Designing a minibinder against a MIP18 family-like domain-containing protein

The surface this binder covers on the target, a MIP18 family-like domain-containing protein, is mostly loops, with a few helical residues alongside. The 81-residue binder meets it with its second and third helices. All structures and binding effects here are computed, not measured.

Target: MKSRCQGRLKAGGNIKKSKATREKLLKALKNVPDPELGISIVDLGLVYDVKINQQGQVEVLMTLTTMGCPLFDLIRDPVEATLMKIKGVKNVTVNLTFEPPWSVERMTEEAKVKLGFF

Starting binder: LSEEEIRRFFERQLERNPAFRFMYRHYRYAAQMGEERRREAMREFFRVFIHEMRKEGFDDFDEEEVRRIFERLLEEREANQ

This is the structural model for those sequences.
């Protein structure tokens, strides 16, 4: 019964390994741009959900505003590559959905301003 | 403001404005998913068009007339696709 004052102020050194969290995954995805707009796919509201389980399996649920195989690959590959760099991620599956339909209200205020919504 | 001027502005936006093209792609996809989705995407896209018109100094126009012209433009492009 010692270590009364050991400071676990942050995840570091004491944890067997730093685990990816939903917030870390979303933060990383903010760095994945739409290829034409250069605006984050997160800020555009294209990412509907991100999950990770205890085995490090990540599922990304997202949409597109244009149907087509080549466009999905242009976004899917950077998404997978970006998330695979995060410690604790073992694989990434990107699932495409069109329900609910994407709408302007899913964009951040900054993205709306860049696209002419204010 | 004439219909021809509105049509030229639309075409210039498609050519030169990536954000406008993004909304056009969204509209085209939504139009394939049914009338309700098409109408919603049309409203969103028209808001962008009106914003771009006002940004360029067009501020004396009948918005409803512009909407009718905008809708005809989109129908014409769908017919050519």
């Amino acid at each position: 019964m010692k270590s009364r004052c050991q400071g676990r102020l942050k995840a570091g050194g004491n944890i067997k390994k730093s685990k990816a969290t939903r917030e870390k995954l979303l933060k990383a995805l903010k760095n994945v741009p739409d290829p034409e707009l250069g605006i984050s796919i997160v800020d555009l509201g294209l990412v509907y959900d991100v999950k990770i389980n205890q085995q490090g399996q990540v599922e990304v649920l997202m949409t597109l505003t244009t149907m087509g195989c080549p466009l999905f690959d242009l976004i899917r590959d950077p998404v997978e590559a970006t998330l695979m760099k995060i410690k604790g991620v073992k694989n990434v599956t990107v699932n495409l959905t069109f329900e609910p339909p994407w709408s302007v209200e899913r964009m951040t205020e900054e993205a709306k301003v860049k696209l002419g919504f204010f | 403001l004439s219909e021809e001027e509105i049509r030229r502005f639309f075409e210039r936006q498609l050519e030169r404005n990536p954000a406008f093209r993004f909304m056009y792609r969204h509209y085209r996809y939504a139009a394939q998913m049914g009338e309700e989705r098409r109408r919603e995407a049309m409203r969103e896209f028209f808001r962008v068009f009106i914003h771009e018109m006002r940004k360029e100094g067009f501020d004396d126009f009948d918005e409803e007339e512009v909407r009718r012209i905008f809708e005809r433009l989109l129908e014409e492009r769908e017919a050519n696709q």

Each variant is built on the best design so far, which I call the template. Replacements are always in the binder.

1. The first variant has alanine in place of Arg25 and tryptophan in place of Tyr29, both on helix 2. Arg25 salt-bridges to target Glu36 and hydrogen-bonds to Thr66, while Tyr29 lies against target Thr65, Thr66, Met67 and Phe98. My read is a predicted loss in affinity. No reliable pose emerges, and either the missing charge or the larger ring could be responsible.

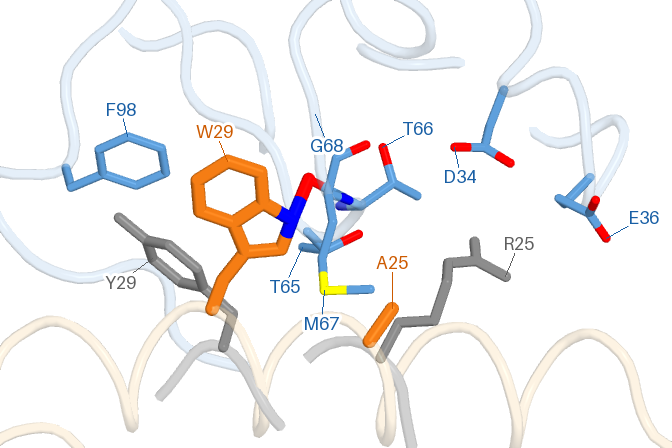
Tryptophan at binder position 29 and alanine at 25 near target Glu36, Thr66 and Phe98, with old side chains gray, new ones orange and target residues blue. Throughout, dashed lines are the polar contacts of just the one model drawn; the discussion ignores those that don't recur across predictions.

2. Next comes tyrosine in place of Ala19, which touches target Leu115 from helix 2, with isoleucine in place of Tyr29 at the Thr65 loop. Set against the template, this variant is a weaker predicted binder. Its placement is uncertain, so contacts cannot explain the loss.

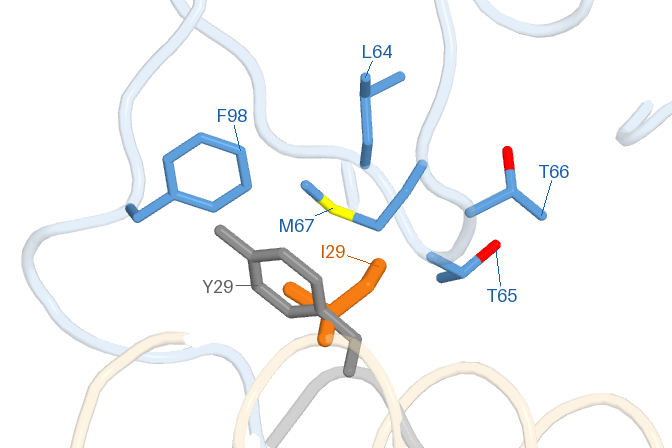
Isoleucine in place of binder Tyr29, near target Thr65, Met67 and Phe98.

3. This variant puts phenylalanine in place of Tyr29 and, on helix 3, arginine in place of Glu36 and histidine in place of Arg37. Binder Glu36 has no steady partner, while Arg37 pairs with target Glu99 and touches Pro101. The modelled interaction benefits, and this becomes the template. The pose shifts, and Phe29 adds target Leu64 and Gly68 to tyrosine's contacts. Arg36 takes over the Glu99 salt bridge, and His37 hydrogen-bonds to Glu99 and the Phe98 backbone. Binder His26 gains a hydrogen bond to the target's Thr65 backbone, though Arg21 loses its bridge to target Glu36. The three replacements share the credit.

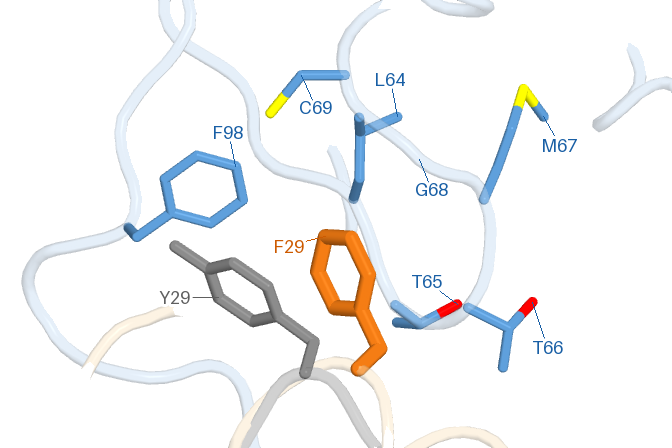
Phenylalanine in place of binder Tyr29, beside target Leu64 through Cys69 and Phe98.

4. Tyrosine now goes back in place of Phe29, whose ring contacts target Leu64 through Gly68 and Phe98. The computed call is much weaker binding. Tyr29 retains only Leu64, and binder His26 loses its backbone hydrogen bond. The hydroxyl seems to suit this site poorly, which suggests its removal contributed to variant 3.

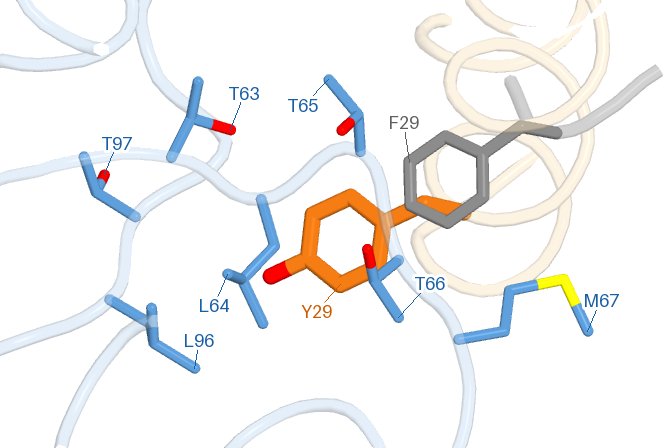
Tyrosine in place of binder Phe29, near target Leu64, Thr65 and Met67.

5. Here aspartate stands in place of Glu44, a helix 3 residue that touches target Ser103 and hydrogen-bonds to the Val104 backbone. I read this as a predicted gain in affinity, and it is carried forward. Asp44 keeps that bond, adds one to Ser103 and packs against Val104. The shorter side chain probably positions its carboxylate better at the start of this target helix.

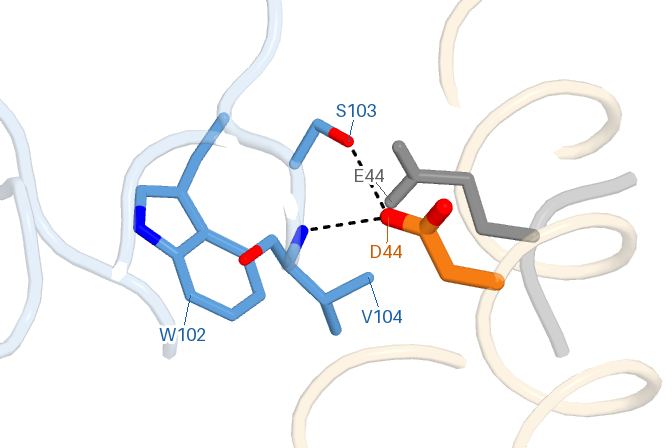
Aspartate in place of binder Glu44, beside target Trp102, Ser103 and Val104.

6. This variant combines glutamine in place of Phe22, methionine in place of Arg25 and proline in place of Asp44. The old residues respectively contact target Leu37, Thr65 and Trp102, pair with Glu36, and bond to Ser103 and Val104. Against the template, it is expected to bind far more weakly. No dependable pose is found. Lost packing, lost charges and a helix-disrupting proline are all plausible causes.

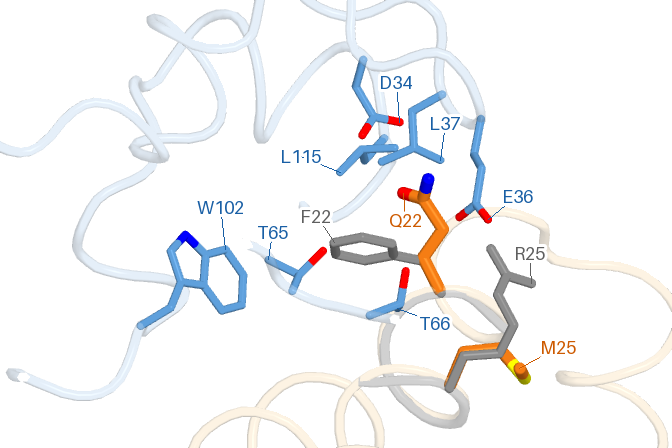
Glutamine at binder position 22 and methionine at 25, laid onto the earlier pose near target Glu36, Leu37 and Trp102.

7. Now we have isoleucine in place of Phe22, asparagine in place of Met23 and isoleucine in place of Val48. Phe22 sits by target Leu37, Met23 touches Val104 and Phe117, and Val48 also meets Phe117. The predicted interaction suffers badly. The complex has no trustworthy arrangement, so I can only guess that reshaping this hydrophobic cluster and adding a polar amide spoils the fit.

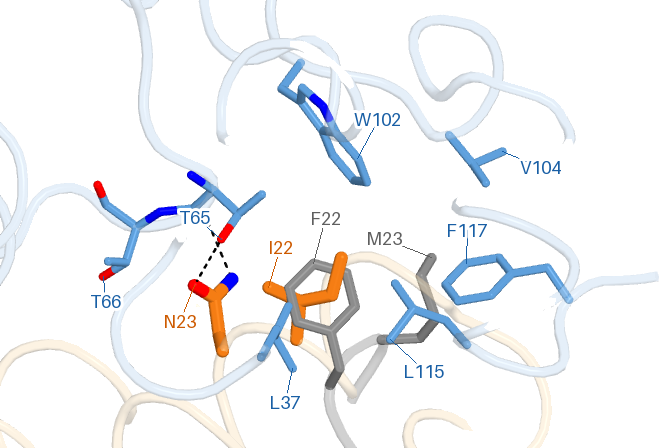
Isoleucine at binder position 22 and asparagine at 23, near target Leu37, Val104 and Phe117.

8. Tyrosine in place of Phe29 is tested on the Asp44 template, where the ring meets target Thr65, Thr66, Met67 and Phe98. The call is weakened binding in the model. Yet Tyr29 keeps those contacts, adds Leu64 and hydrogen-bonds to the Met67 backbone. The contacts don't explain the loss, though stripping water from a hydroxyl may cost more than the new bond repays.

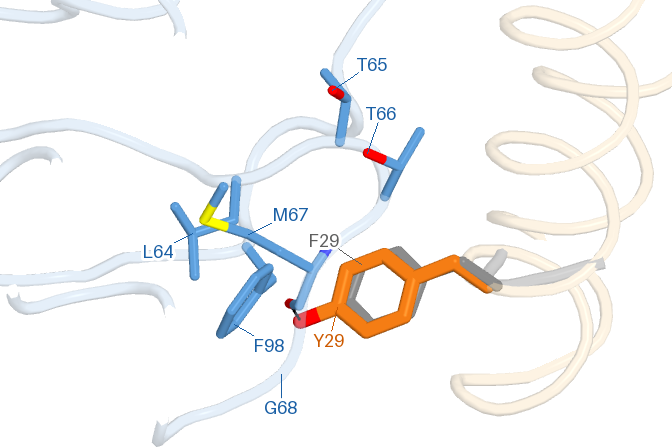
Tyrosine in place of binder Phe29, beside target Leu64 through Gly68 and Phe98.

9. The same tyrosine in place of Phe29 is paired with isoleucine in place of Phe22, which touches target Leu37, Thr65 and Trp102. My read is a large predicted loss in affinity. Ile22 reaches only Leu37, and Tyr29 only Met67. Since the drop exceeds that of variant 8, isoleucine appears to add harm, perhaps because its short, branched shape cannot span the site.

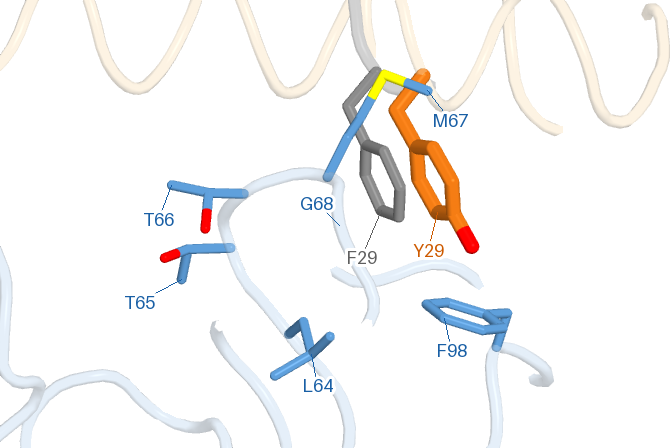
Tyrosine in place of binder Phe29, near target Thr65, Met67 and Phe98.

10. This variant carries tyrosine in place of Phe22, threonine in place of His37 and phenylalanine in place of Glu52. Phe22 rests on target Leu37, Thr65 and Trp102, His37 bonds to Phe98 and Glu99, and Glu52 only grazes Gly116. It is a weaker computed binder than the template. Tyr22 hydrogen-bonds to Thr65 but loses Trp102, Thr37 keeps only its Pro101 contact, and Phe52 packs against Gly116 and Phe117. The lost histidine bonds may outweigh the additions, but no replacement is isolated.

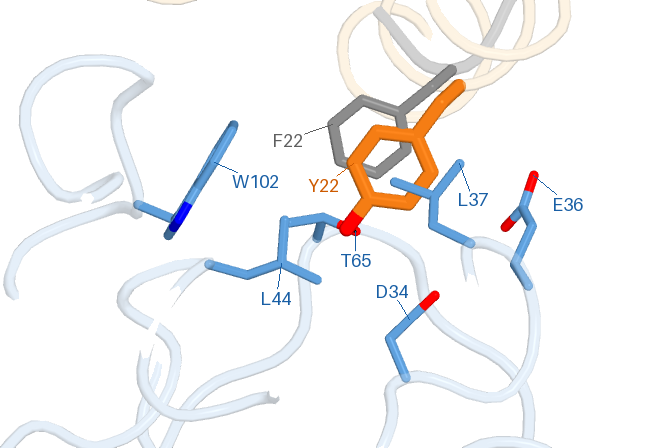
Tyrosine in place of binder Phe22, near target Glu36, Leu37, Thr65 and Trp102.

11. Next is methionine in place of Ala19, which now touches target Leu115 and Phe117. The predicted interaction is essentially unaffected, and the template stays. Met19 meets the same partners, so its extra length apparently adds little.

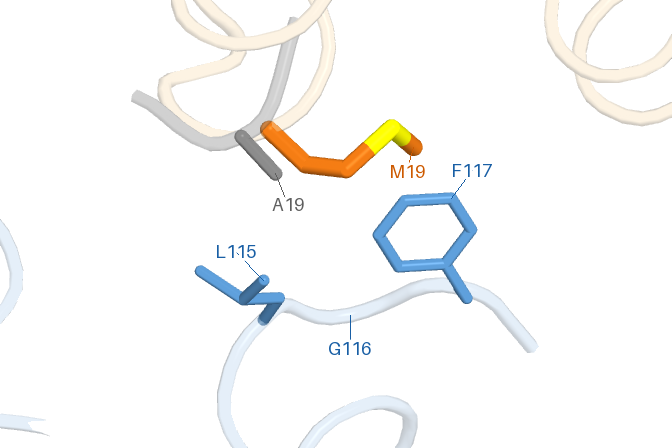
Methionine in place of binder Ala19, beside target Leu115, Gly116 and Phe117.

12. Here tyrosine goes in place of His26, a helix 2 residue that packs against target Thr65 and Trp102 and hydrogen-bonds to the Thr65 backbone. Binding comes out greatly weakened in the prediction. Tyr26 keeps both neighbors but bonds to the Trp102 backbone instead. Histidine's size and its bond to Thr65 probably matter more than having just any aromatic ring.

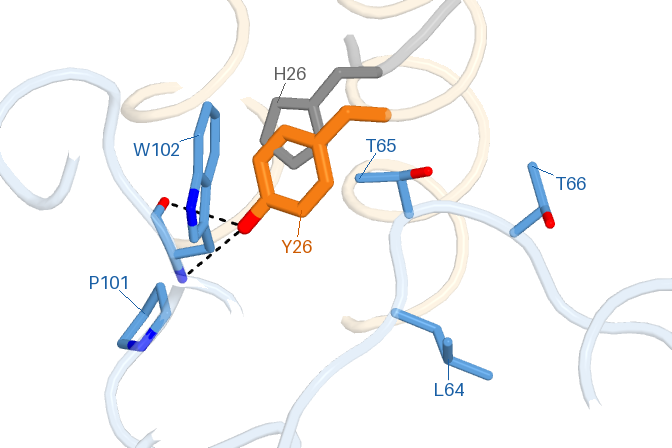
Tyrosine in place of binder His26, near target Thr65, Pro101 and Trp102.

13. This variant has methionine in place of Phe22, at target Leu37, Thr65 and Trp102, and isoleucine in place of Glu40, which touches target Pro101 from helix 3. I read a predicted gain in affinity, making this the template. Met22 contacts Leu37 and Phe117, Ile40 stays on Pro101, and binder Arg43 gains a hydrogen bond to target Ser103. Flexible methionine may fit its hydrophobic site better, and isoleucine may suit the proline ring better than a charged residue, but their contributions cannot be separated.

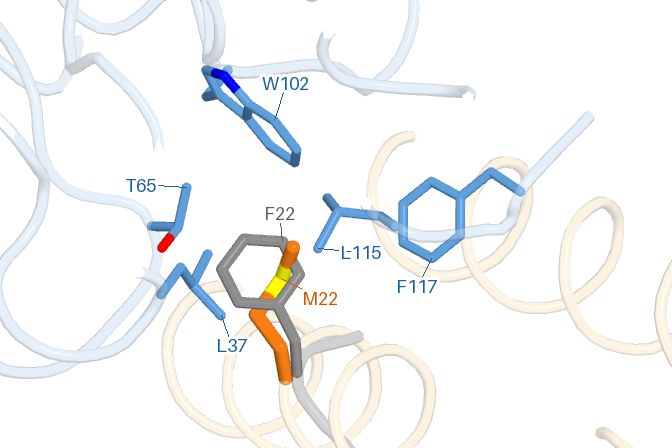
Methionine in place of binder Phe22, among target Leu37, Trp102 and Phe117.

14. Now serine stands in place of His26, still the partner of target Thr65 and Trp102. Compared with the template, this variant is expected to bind more weakly. Ser26 touches Thr65 but loses both the backbone bond and Trp102, while binder His51 gains a bond to the target's Phe118 backbone. Serine looks too short, and like tyrosine it fails to keep histidine's hydrogen bond.

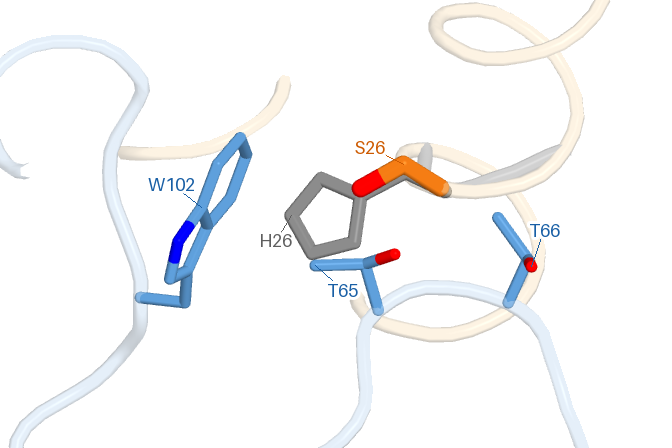
Serine in place of binder His26, near target Thr65, Thr66 and Trp102.

15. This variant puts glycine in place of Ala19, by target Leu115 and Phe117, and glutamate in place of Asp62, a loop residue with no steady target contact. The modelled interaction is about the same, so neither is kept. Gly19 only brushes its neighbors, Glu62 finds no steady partner, and binder Met22 picks up target Trp102. Together with variant 11, this suggests position 19 contributes little.

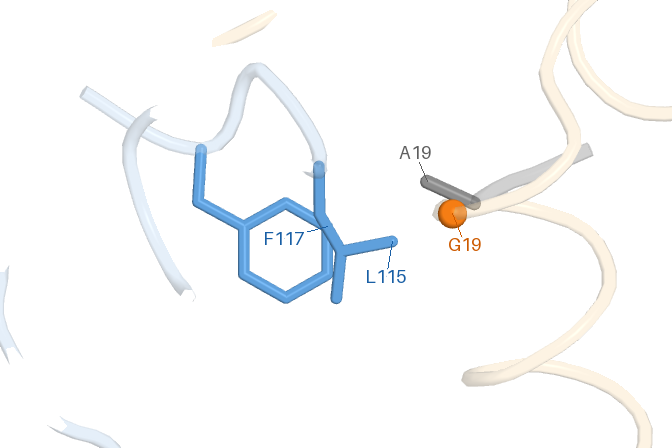
Glycine in place of binder Ala19, beside target Leu115 and Phe117.

16. Tyrosine goes in place of Phe29, at the target's Thr65 loop, and also in place of Asp44, which bonds to target Ser103 and Val104. The computed call is sharply weakened binding. No convincing pose results. Tyr29 is already unfavorable alone, and exchanging the small carboxylate for a bulky ring may compound that.

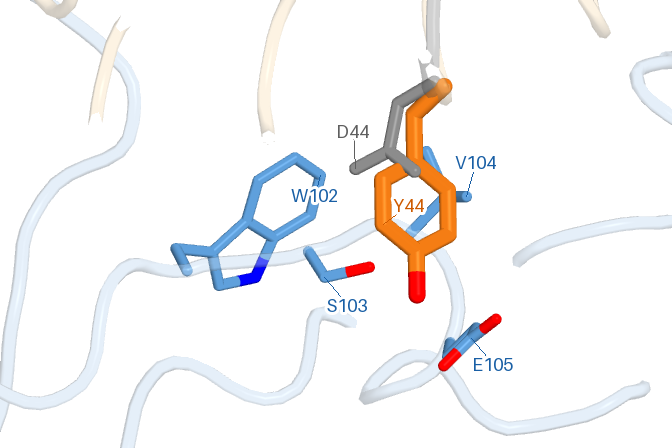
Tyrosine in place of binder Asp44, laid onto the earlier pose near target Ser103, Val104 and Glu105.

The best design overall is variant 13, which has a confidently modelled interface and is predicted to bind far better than the start. It carries Met22, Phe29, Arg36, His37, Ile40 and Asp44.

Final binder: LSEEEIRRFFERQLERNPAFRMMYRHYRFAAQMGERHRRIAMRDFFRVFIHEMRKEGFDDFDEEEVRRIFERLLEEREANQ

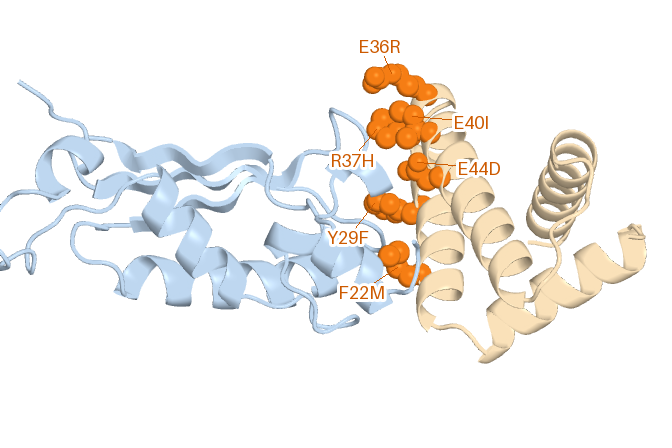
The whole final complex, with the target pale blue, the binder pale orange and side chains that differ from the start as orange spheres.

On binder helix 2, the predictions favor phenylalanine at 29 against target Thr65 through Met67 and Phe98, and histidine at 26 bonding to the Thr65 backbone. On helix 3, they favor aspartate at 44 for target Ser103 and Val104. These positions have the clearest evidence, because each is tested alone.

Support is less direct for the rest. The best design uses hydrophobic Met22, Met23 and Val48 around target Phe117, Arg36 and Ile40 on Pro101, and His37 bonding to Phe98 and Glu99. Binder Arg25 and Arg47 pair with target Glu36 and Glu105, respectively. Position 19 tolerates glycine or methionine.

The predictions argue against tyrosine at 29, tyrosine or serine at 26, and probably isoleucine at 22. Variants that remove Arg25 or put proline or tyrosine at 44 also fare poorly, though always alongside other replacements. Above all, the modelled target prefers side chains of the right size and shape, and an added hydrogen bond does not guarantee a gain.